The binder covers a patch of its target made up of the N-terminal strand, neighbouring helices and the loop that follows one of them. The target is a VapC family toxin from a type II toxin-antitoxin system of Cyanophyceae, possibly a single domain of it, and the binder is a 119-residue nanobody.

Target sequence: MSYVTTWCVITEACHILLKRTGTNAQQTFIHSLEIGAFEVFDLKVQDGKRISELMNQYSSLPMDLADASLIILAEHLGHGRILSVPAIKINHSVKRQKEE

Starting nanobody: QVQLVESGGGLVQAGGSLRLSCAASGSLDNIYSEGWYRQAPGKQRELVATIKSSGTIEYADSVKGRFTISRDNAKNTVYLQMNSLKPEDTAVYYCRHVLLGRYAVIIYWGQGTQVTVSS

This is the structural model for those sequences.
Amino acid sequence: MSYVTTWCVITEACHILLKRTGTNAQQTFIHSLEIGAFEVFDLKVQDGKRISELMNQYSSLPMDLADASLIILAEHLGHGRILSVPAIKINHSVKRQKEE
Amino acid sequence: QVQLVESGGGLVQAGGSLRLSCAASGSLDNIYSEGWYRQAPGKQRELVATIKSSGTIEYADSVKGRFTISRDNAKNTVYLQMNSLKPEDTAVYYCRHVLLGRYAVIIYWGQGTQVTVSS
């Protein structure tokens, strides 16, 4: 099992952690990326059109950039691309903080 | 927790058929796609076939017309029917599930099943 996320989601997590918990929590979360808790997928400029389509399609939710970025990642993986071999280890403590 | 278990591999003569199964143990939520990959010795793991939860199917060019991916939702199982097998199809075959989580995409791999096609 491995987890893949996007810099858009990481930015949102850091914003929440800084505002609700403080600098130490944000730094701990960033350290978890350094030790490979998540693999990170980079969006490209070419993804902008699809992002805009998704935001428009789901405007009633609404869908933010972080949400759209995960769907772009899933669409990329659904076309058979391989992002990670071997598997990524998980940092459960950082994940719990974001959920609060 | 989810475990993926492949089965149905083995030794078969060229021109023969095999059916691979990938059974998921445990509950799978928010499945985006399921697929089969293969890895021959000394080569990179490559796509064979994928099926999205929407029903969209994609095949590698090398297997189109010979392989068929399908899903049995009641059994939580994905199949790969392999017909007209060639020695070039010899590899370890892996199933992969891609789930859309709230904060990440989650990837599960099976342990693999060996397929050997003799000439």

Residues are numbered sequentially along each chain, with no antibody numbering scheme. All structures here, and all verdicts on whether a mutation strengthens, weakens or maintains binding, come from computation and not from measurement.

At the outset, the binder's CDR3 runs alongside the target's first strand, with V105 and I107 hydrogen bonded, backbone to backbone, to target V4 and S2. Each design mutates the current lead, initially the starting nanobody, and is compared with it. Mutations always refer to the binder.

## Design 1

Q: G101 in CDR3 only grazes target L70. What does G101H do?

A: It is predicted to bind more weakly, and the lead stays. No reliable pose emerges, so the new contacts are unknown. Glycine may allow a backbone turn that histidine disfavors.

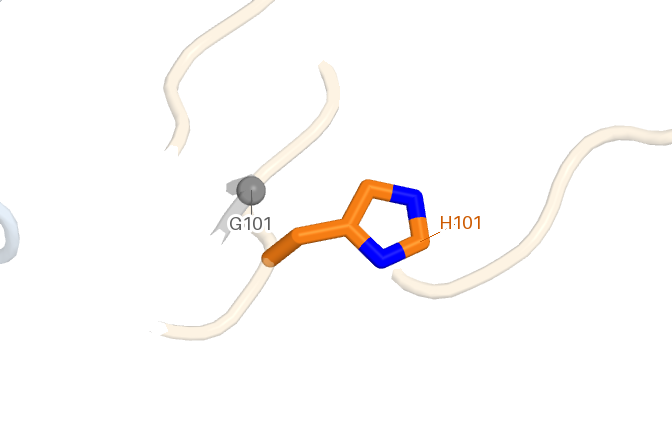
G101H is overlaid on the earlier pose, with the old side chain gray and the new one orange; target residues, blue in these close-ups, are too distant to appear. Dashes in these pictures mark polar contacts in a single prediction; the text follows the consensus of the predictions, so the two can differ.

## Design 2

Q: Y32 in CDR1 rests against target A74, E75 and G78, and V98 in CDR3 against target L77. How do Y32M and V98W fare together?

A: The pair underperforms in silico and is dropped. Its placement is uncertain. Losing the tyrosine ring or crowding the helix with tryptophan could each be responsible.

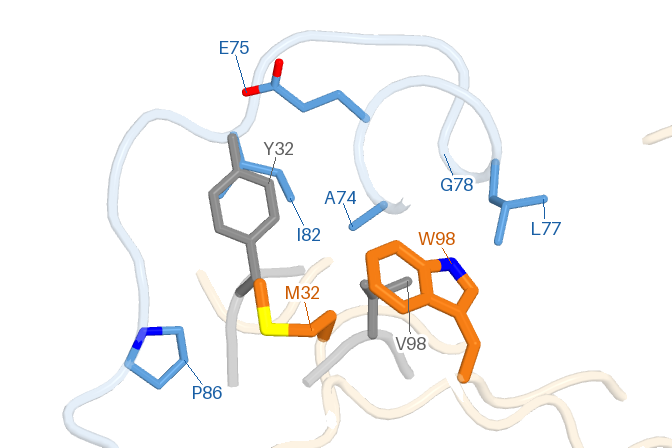
Y32M and V98W are shown with target A74, E75, L77, G78, I82 and P86.

## Design 3

Q: Besides its backbone bond, CDR3 residue I107 touches target V4 and L77. What comes of I107F?

A: The modelled interaction gets weaker, so isoleucine stays. There is no dependable pose to inspect, but a rigid ring may be too bulky between the target's strand and helix.

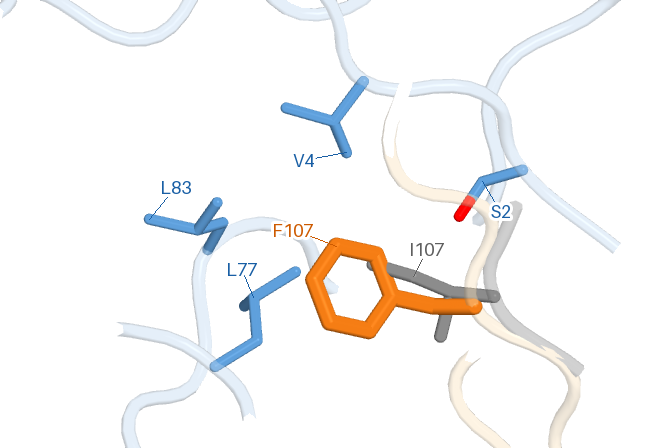
I107F is overlaid on the earlier pose near target S2, V4, L77 and L83.

## Design 4

Q: What about G101D, at the CDR3 glycine that skims target L70?

A: This mutation is expected to hurt and is discarded. Again the pose is unresolved. Two chemically different replacements now point the same way, suggesting that the loop benefits from glycine's flexibility or small size.

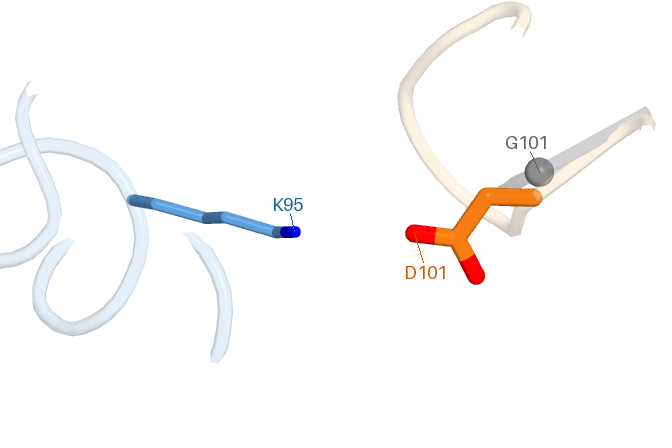
G101D is overlaid on the earlier pose near target K95.

## Design 5

Q: In CDR3, L100 contacts target L70, while Y103 lies against target K98 and hydrogen bonds to target T5 through its backbone. What follows from L100I with Y103A?

A: Weaker binding is predicted, and neither is kept. The complex cannot be placed with certainty. Alanine removes a broad aromatic surface and isoleucine moves a branch closer to the backbone, so either could matter.

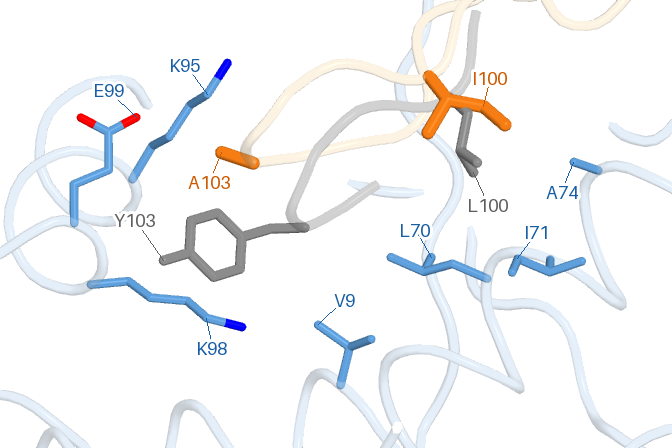
L100I and Y103A are overlaid on the earlier pose near target V9, L70, I71, A74, K95, K98 and E99.

## Design 6

Q: How does Y103Q alone affect the CDR3 residue that meets target T5 and K98?

A: It underperforms in silico, leaving the lead unchanged. No trustworthy pose results. Glutamine has the same backbone groups as tyrosine, so the loss probably lies in trading the ring for a flexible polar side chain.

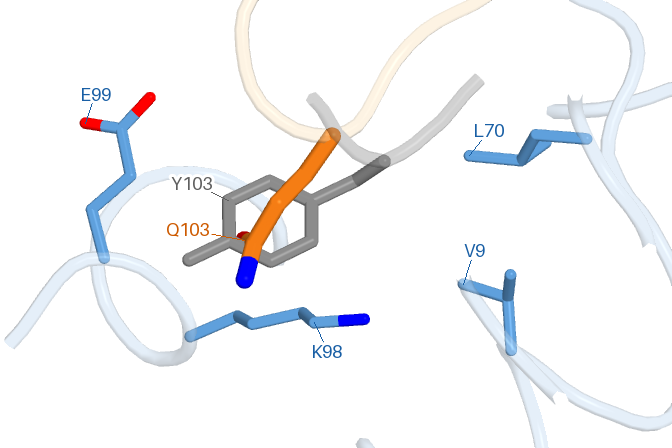
Y103Q is overlaid on the earlier pose near target V9, L70, K98 and E99.

## Design 7

Q: R102 in CDR3 makes only glancing contact with target L70. What is the effect of R102H?

A: Predicted binding is about the same, and the lead keeps arginine. H102 brushes target L70, I90 and V94, while binder Y37 and L47 lose some contacts with the target's loop. Arginine's length and charge seem to matter little here.

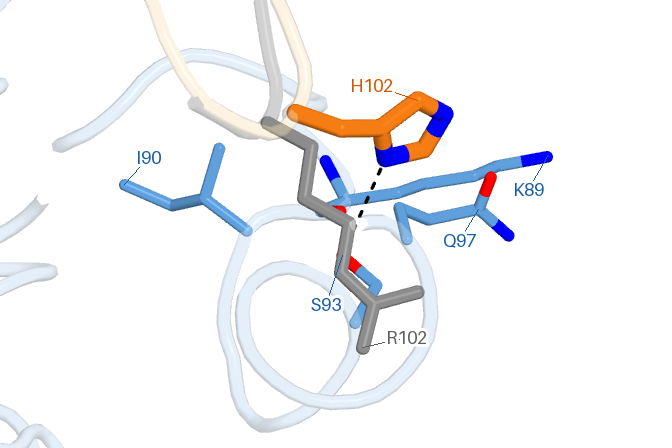
R102H is shown near target K89, I90, S93 and Q97, with the old binder overlaid on the new pose.

## Design 8

Q: In CDR3, Y103 meets target T5 and K98, and the V105 side chain nestles against target L73, A74 and L77. What happens with Y103L plus V105H?

A: The combination is expected to hurt and is set aside. Its binding geometry is unclear. Polar histidine may sit poorly in that nonpolar patch, though the lost ring at 103 could also explain the result.

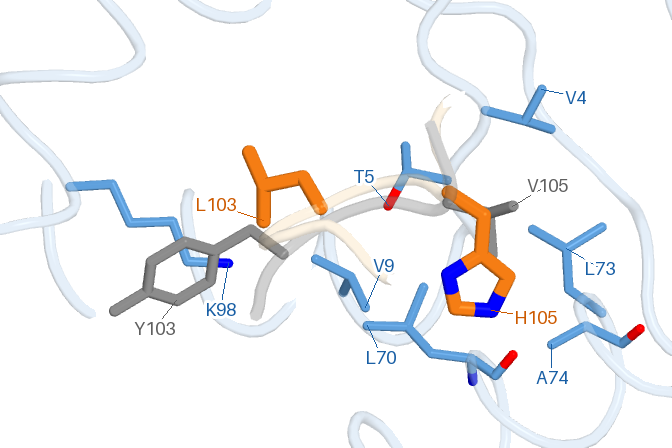
V105H and Y103L are overlaid on the earlier pose near target V4, T5, V9, L70, L73, A74 and K98.

## Design 9

Q: S54 in CDR2 has no consistent contact with the target. What does S54D bring?

A: It is predicted to bind more tightly and becomes the current lead. D54 makes no lasting contact either, and binder Y37 loses its hydrogen bond to target G80 while binder K52 leaves target G78. The contacts do not explain the gain.

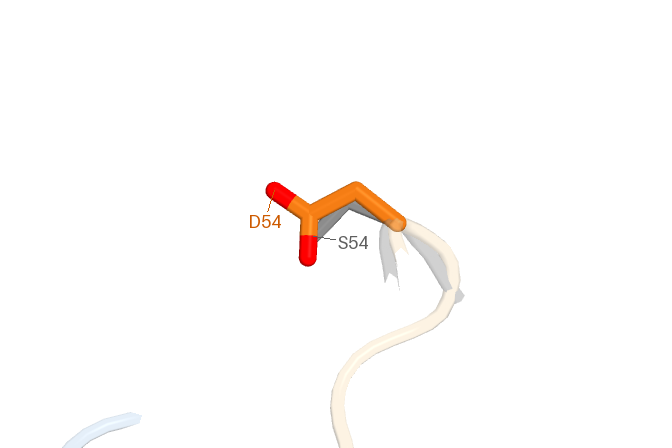
S54D is shown with no target residue near enough to draw.

## Design 10

Q: In the current lead, CDR3 residue Y103 keeps its backbone bond to target T5 and leans on target V94. How does Y103W compare?

A: The modelled interaction gets stronger, and W103 is carried forward. The backbone bond persists, and the indole now lies against target V9, A13 and I16. Binder Y37 and K52 also gain contacts around target H79. A large aromatic seems to cover this nonpolar helix face well, consistent with the weaker predictions for designs carrying alanine, glutamine or leucine here.

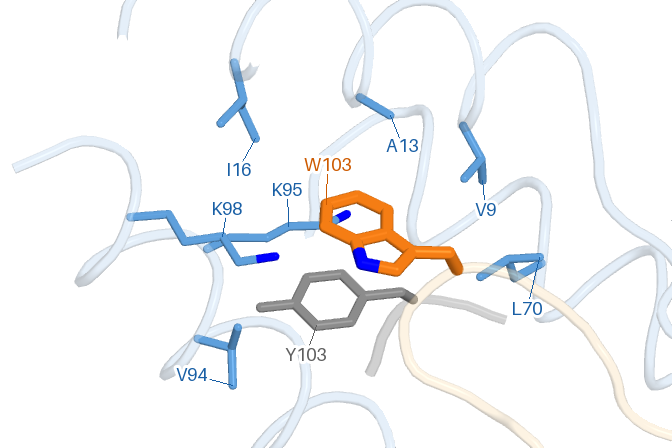
Y103W is shown with target V9, A13, I16, L70, V94, K95 and K98.

## Design 11

Q: In CDR3, R102 now touches target V94, and I107 bonds to target S2 and touches target L77. What do R102K and I107V do?

A: The pair performs comparably in silico, so the lead stands. K102 just reaches target L70 and K89, and V107 keeps the backbone bond but loses the L77 contact. Both swaps are conservative, and valine, like isoleucine, suits a strand.

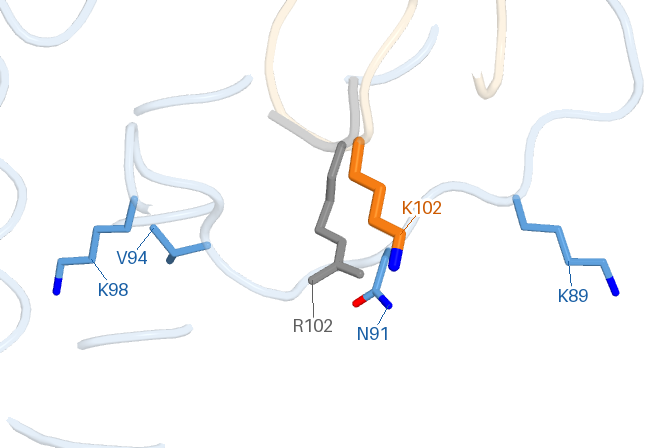
R102K is shown with target K89, N91, V94 and K98.

## Design 12

Q: E58 in CDR2 lightly brushes target H79. What results from E58G?

A: It is predicted to bind more weakly and is not adopted. G58 does not reach the target. Binder Y37 loses its hydrogen bond to target H79, and binder Y32 its hold on target G80 and I82, although framework residues pick up contacts with those two. Glutamate may help organize this edge of the interface.

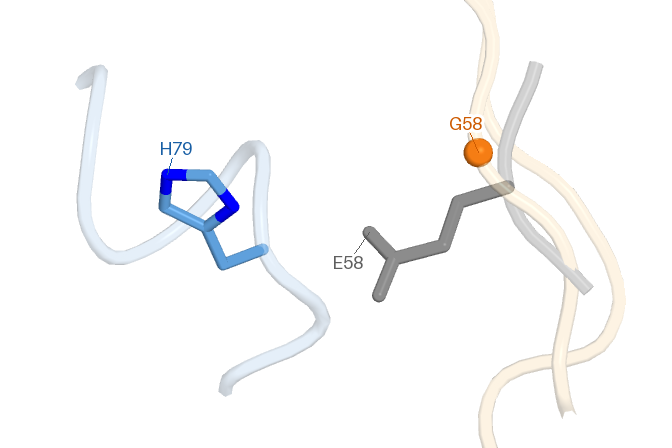
E58G is shown with target H79.

## Design 13

Q: In CDR3, A104 sits against target Y3 and Y108 against target M1. How does A104F with Y108I turn out?

A: This design outperforms the lead in silico and replaces it. F104 contacts target Y3, T5, F29 and F38, while I108 still touches M1. Binder W103 additionally reaches target L17 and F29. Filling an aromatic pocket with phenylalanine is a plausible cause, but neither mutation is tested alone.

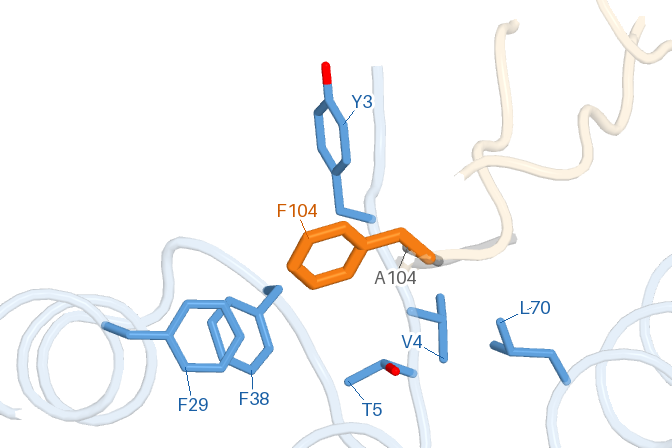
A104F is shown with target Y3, V4, T5, F29, F38 and L70.

## Design 14

Q: Y32 in CDR1 now contacts target A74, E75, G78 and I82 and hydrogen bonds to the target's G80 backbone, while I108 in CDR3 touches target M1. What about Y32E with I108F?

A: Together they are expected to hurt, and both are dropped. The binder shifts, E32 retains only target A74, and binder K52 loses target H79 and G80. F108 still meets M1. Suspicion falls on the glutamate, which lacks the ring and brings a like charge near target E75, though the pairing leaves this unproven.

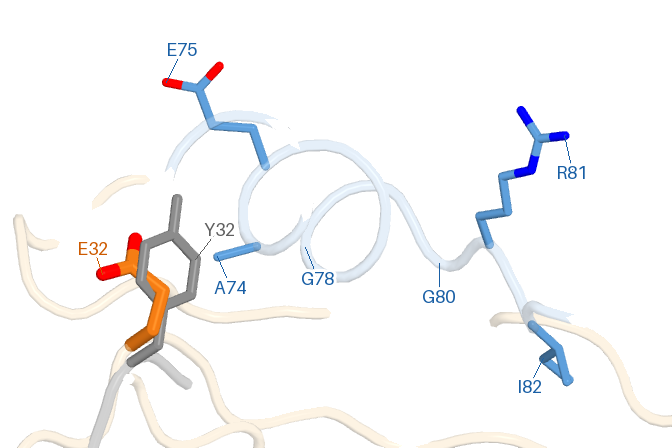
Y32E is shown with target A74, E75, G78, G80, R81 and I82.

## Design 15

Q: D29 in CDR1 has no regular partner on the target, and V98 in CDR3 rests on target L77. What do D29F and V98L produce?

A: Tighter binding is predicted, and both enter the lead. Binder F29 stays clear of the target, while L98 keeps the L77 contact. Binder K52 moves its hydrogen bond from the backbone of target H79 to that of G78, and binder D54 gains one to the backbone of target S84. The longer leucine may seat the binder better, though this design cannot separate the two mutations.

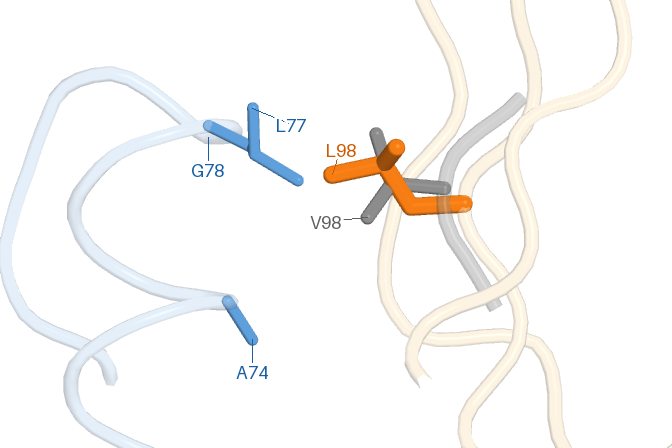
V98L is shown with target A74, L77 and G78.

## Design 16

Q: In CDR3, the R102 backbone now bonds to target K89, and F104 sits among target Y3, T5, F29 and F38. How do R102Y and F104Y fare?

A: The modelled interaction gets weaker, and the lead is retained. Y102 keeps the backbone bond and adds packing and a hydrogen bond with target H92. However, Y104 loses target T5 and F29, and binder W103 loses target L17. The pocket may accommodate a hydroxyl poorly, although Y102 could share the blame.

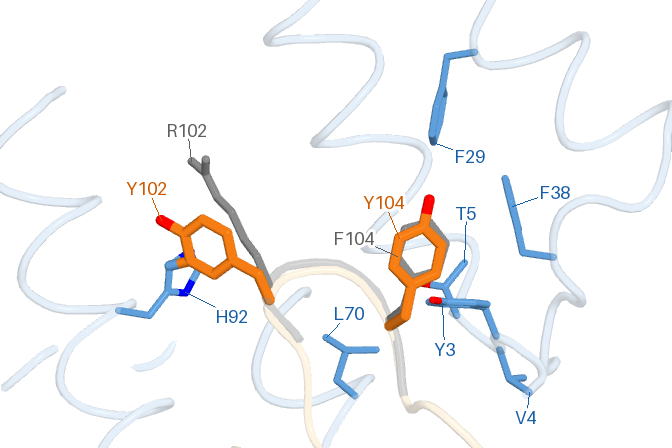
F104Y and R102Y are shown with target Y3, V4, T5, F29, F38, L70 and H92.

## Design 17

Q: L98 in CDR3 lies against target L77. What happens when L98V alone restores the starting residue?

A: The reversal underperforms in silico, so leucine stays. V98 only skims target L77 and G78. The bonds from binder K52 to target G78 and binder D54 to target S84 disappear, though others form nearby. This isolates a contribution from leucine, which plausibly spans a gap that valine leaves open.

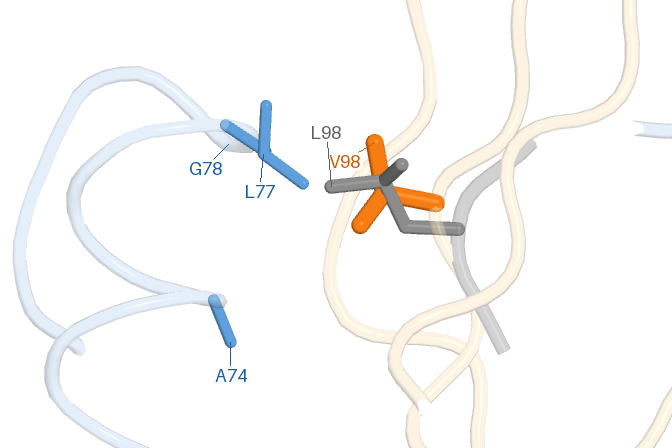
L98V is shown with target A74, L77 and G78.

## Design 18

Q: Y32 in CDR1 touches target A74, I82 and P86, and L100 in CDR3 also touches P86. What is the outcome of Y32K with L100D?

A: This design is predicted to bind far more weakly and is rejected. Neither new residue holds on to the target. The binder moves, and its Y37, L47 and K52 lose their contacts with target H79 or G78. Two charges facing a nonpolar surface probably cost too much in lost hydration, but their separate shares are unknown.

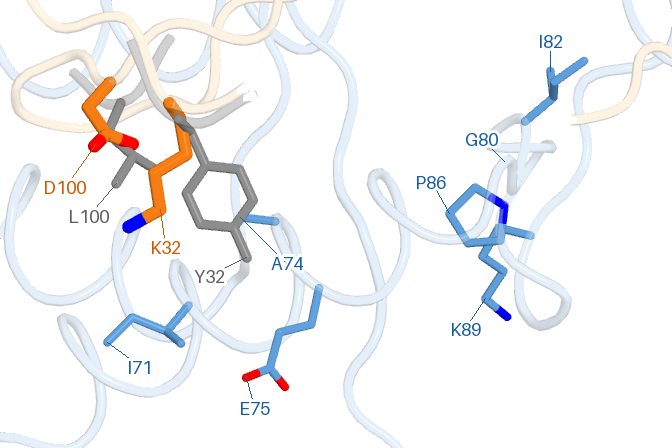
Y32K and L100D are shown with target I71, A74, E75, G80, I82, P86 and K89.

## The final design

The best overall is design 15, carrying D29F, V98L, S54D, Y103W, A104F and Y108I. It is predicted to bind far more tightly than the starting nanobody, and its modelled interface is a confident one.

Final sequence: QVQLVESGGGLVQAGGSLRLSCAASGSLFNIYSEGWYRQAPGKQRELVATIKSDGTIEYADSVKGRFTISRDNAKNTVYLQMNSLKPEDTAVYYCRHLLLGRWFVIIIWGQGTQVTVSS

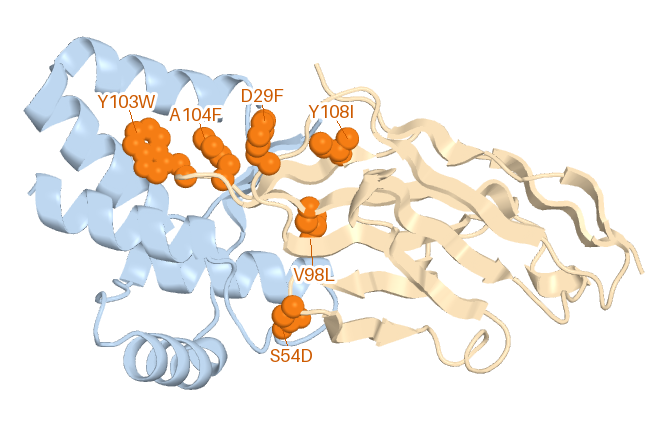
The whole final complex shows the target in pale blue and the binder in pale orange, with side chains that differ from the start as orange spheres.

## What the predictions favor

The predictions favor a CDR3 that pairs with the target's first strand through the backbones of binder residues 103, 105 and 107, and covers the surrounding surface with hydrophobic side chains. Tryptophan at 103 suits target V9, A13, L17 and F29. Phenylalanine at 104 fits among target Y3, T5, F29 and F38, although its benefit is seen only alongside I108. Around target L77, the preference is for aliphatic residues: leucine at 98, valine at 105, and isoleucine or valine at 107.

Along the target's G78 to P86 stretch, the favored design keeps binder Y32 and L100 on nonpolar surface, with Y37, K52 and D54 supplying hydrogen bonds and E58 retained. Position 102 appears to tolerate histidine or lysine, and the binder's F29 has no demonstrated role.

The predictions disfavor histidine or aspartate at 101, glutamine at 103, phenylalanine at 107 and glycine at 58. On the less certain evidence of paired mutations, they also argue against charges at 32 or 100, tryptophan at 98, alanine or leucine at 103, tyrosine at 104 and histidine at 105.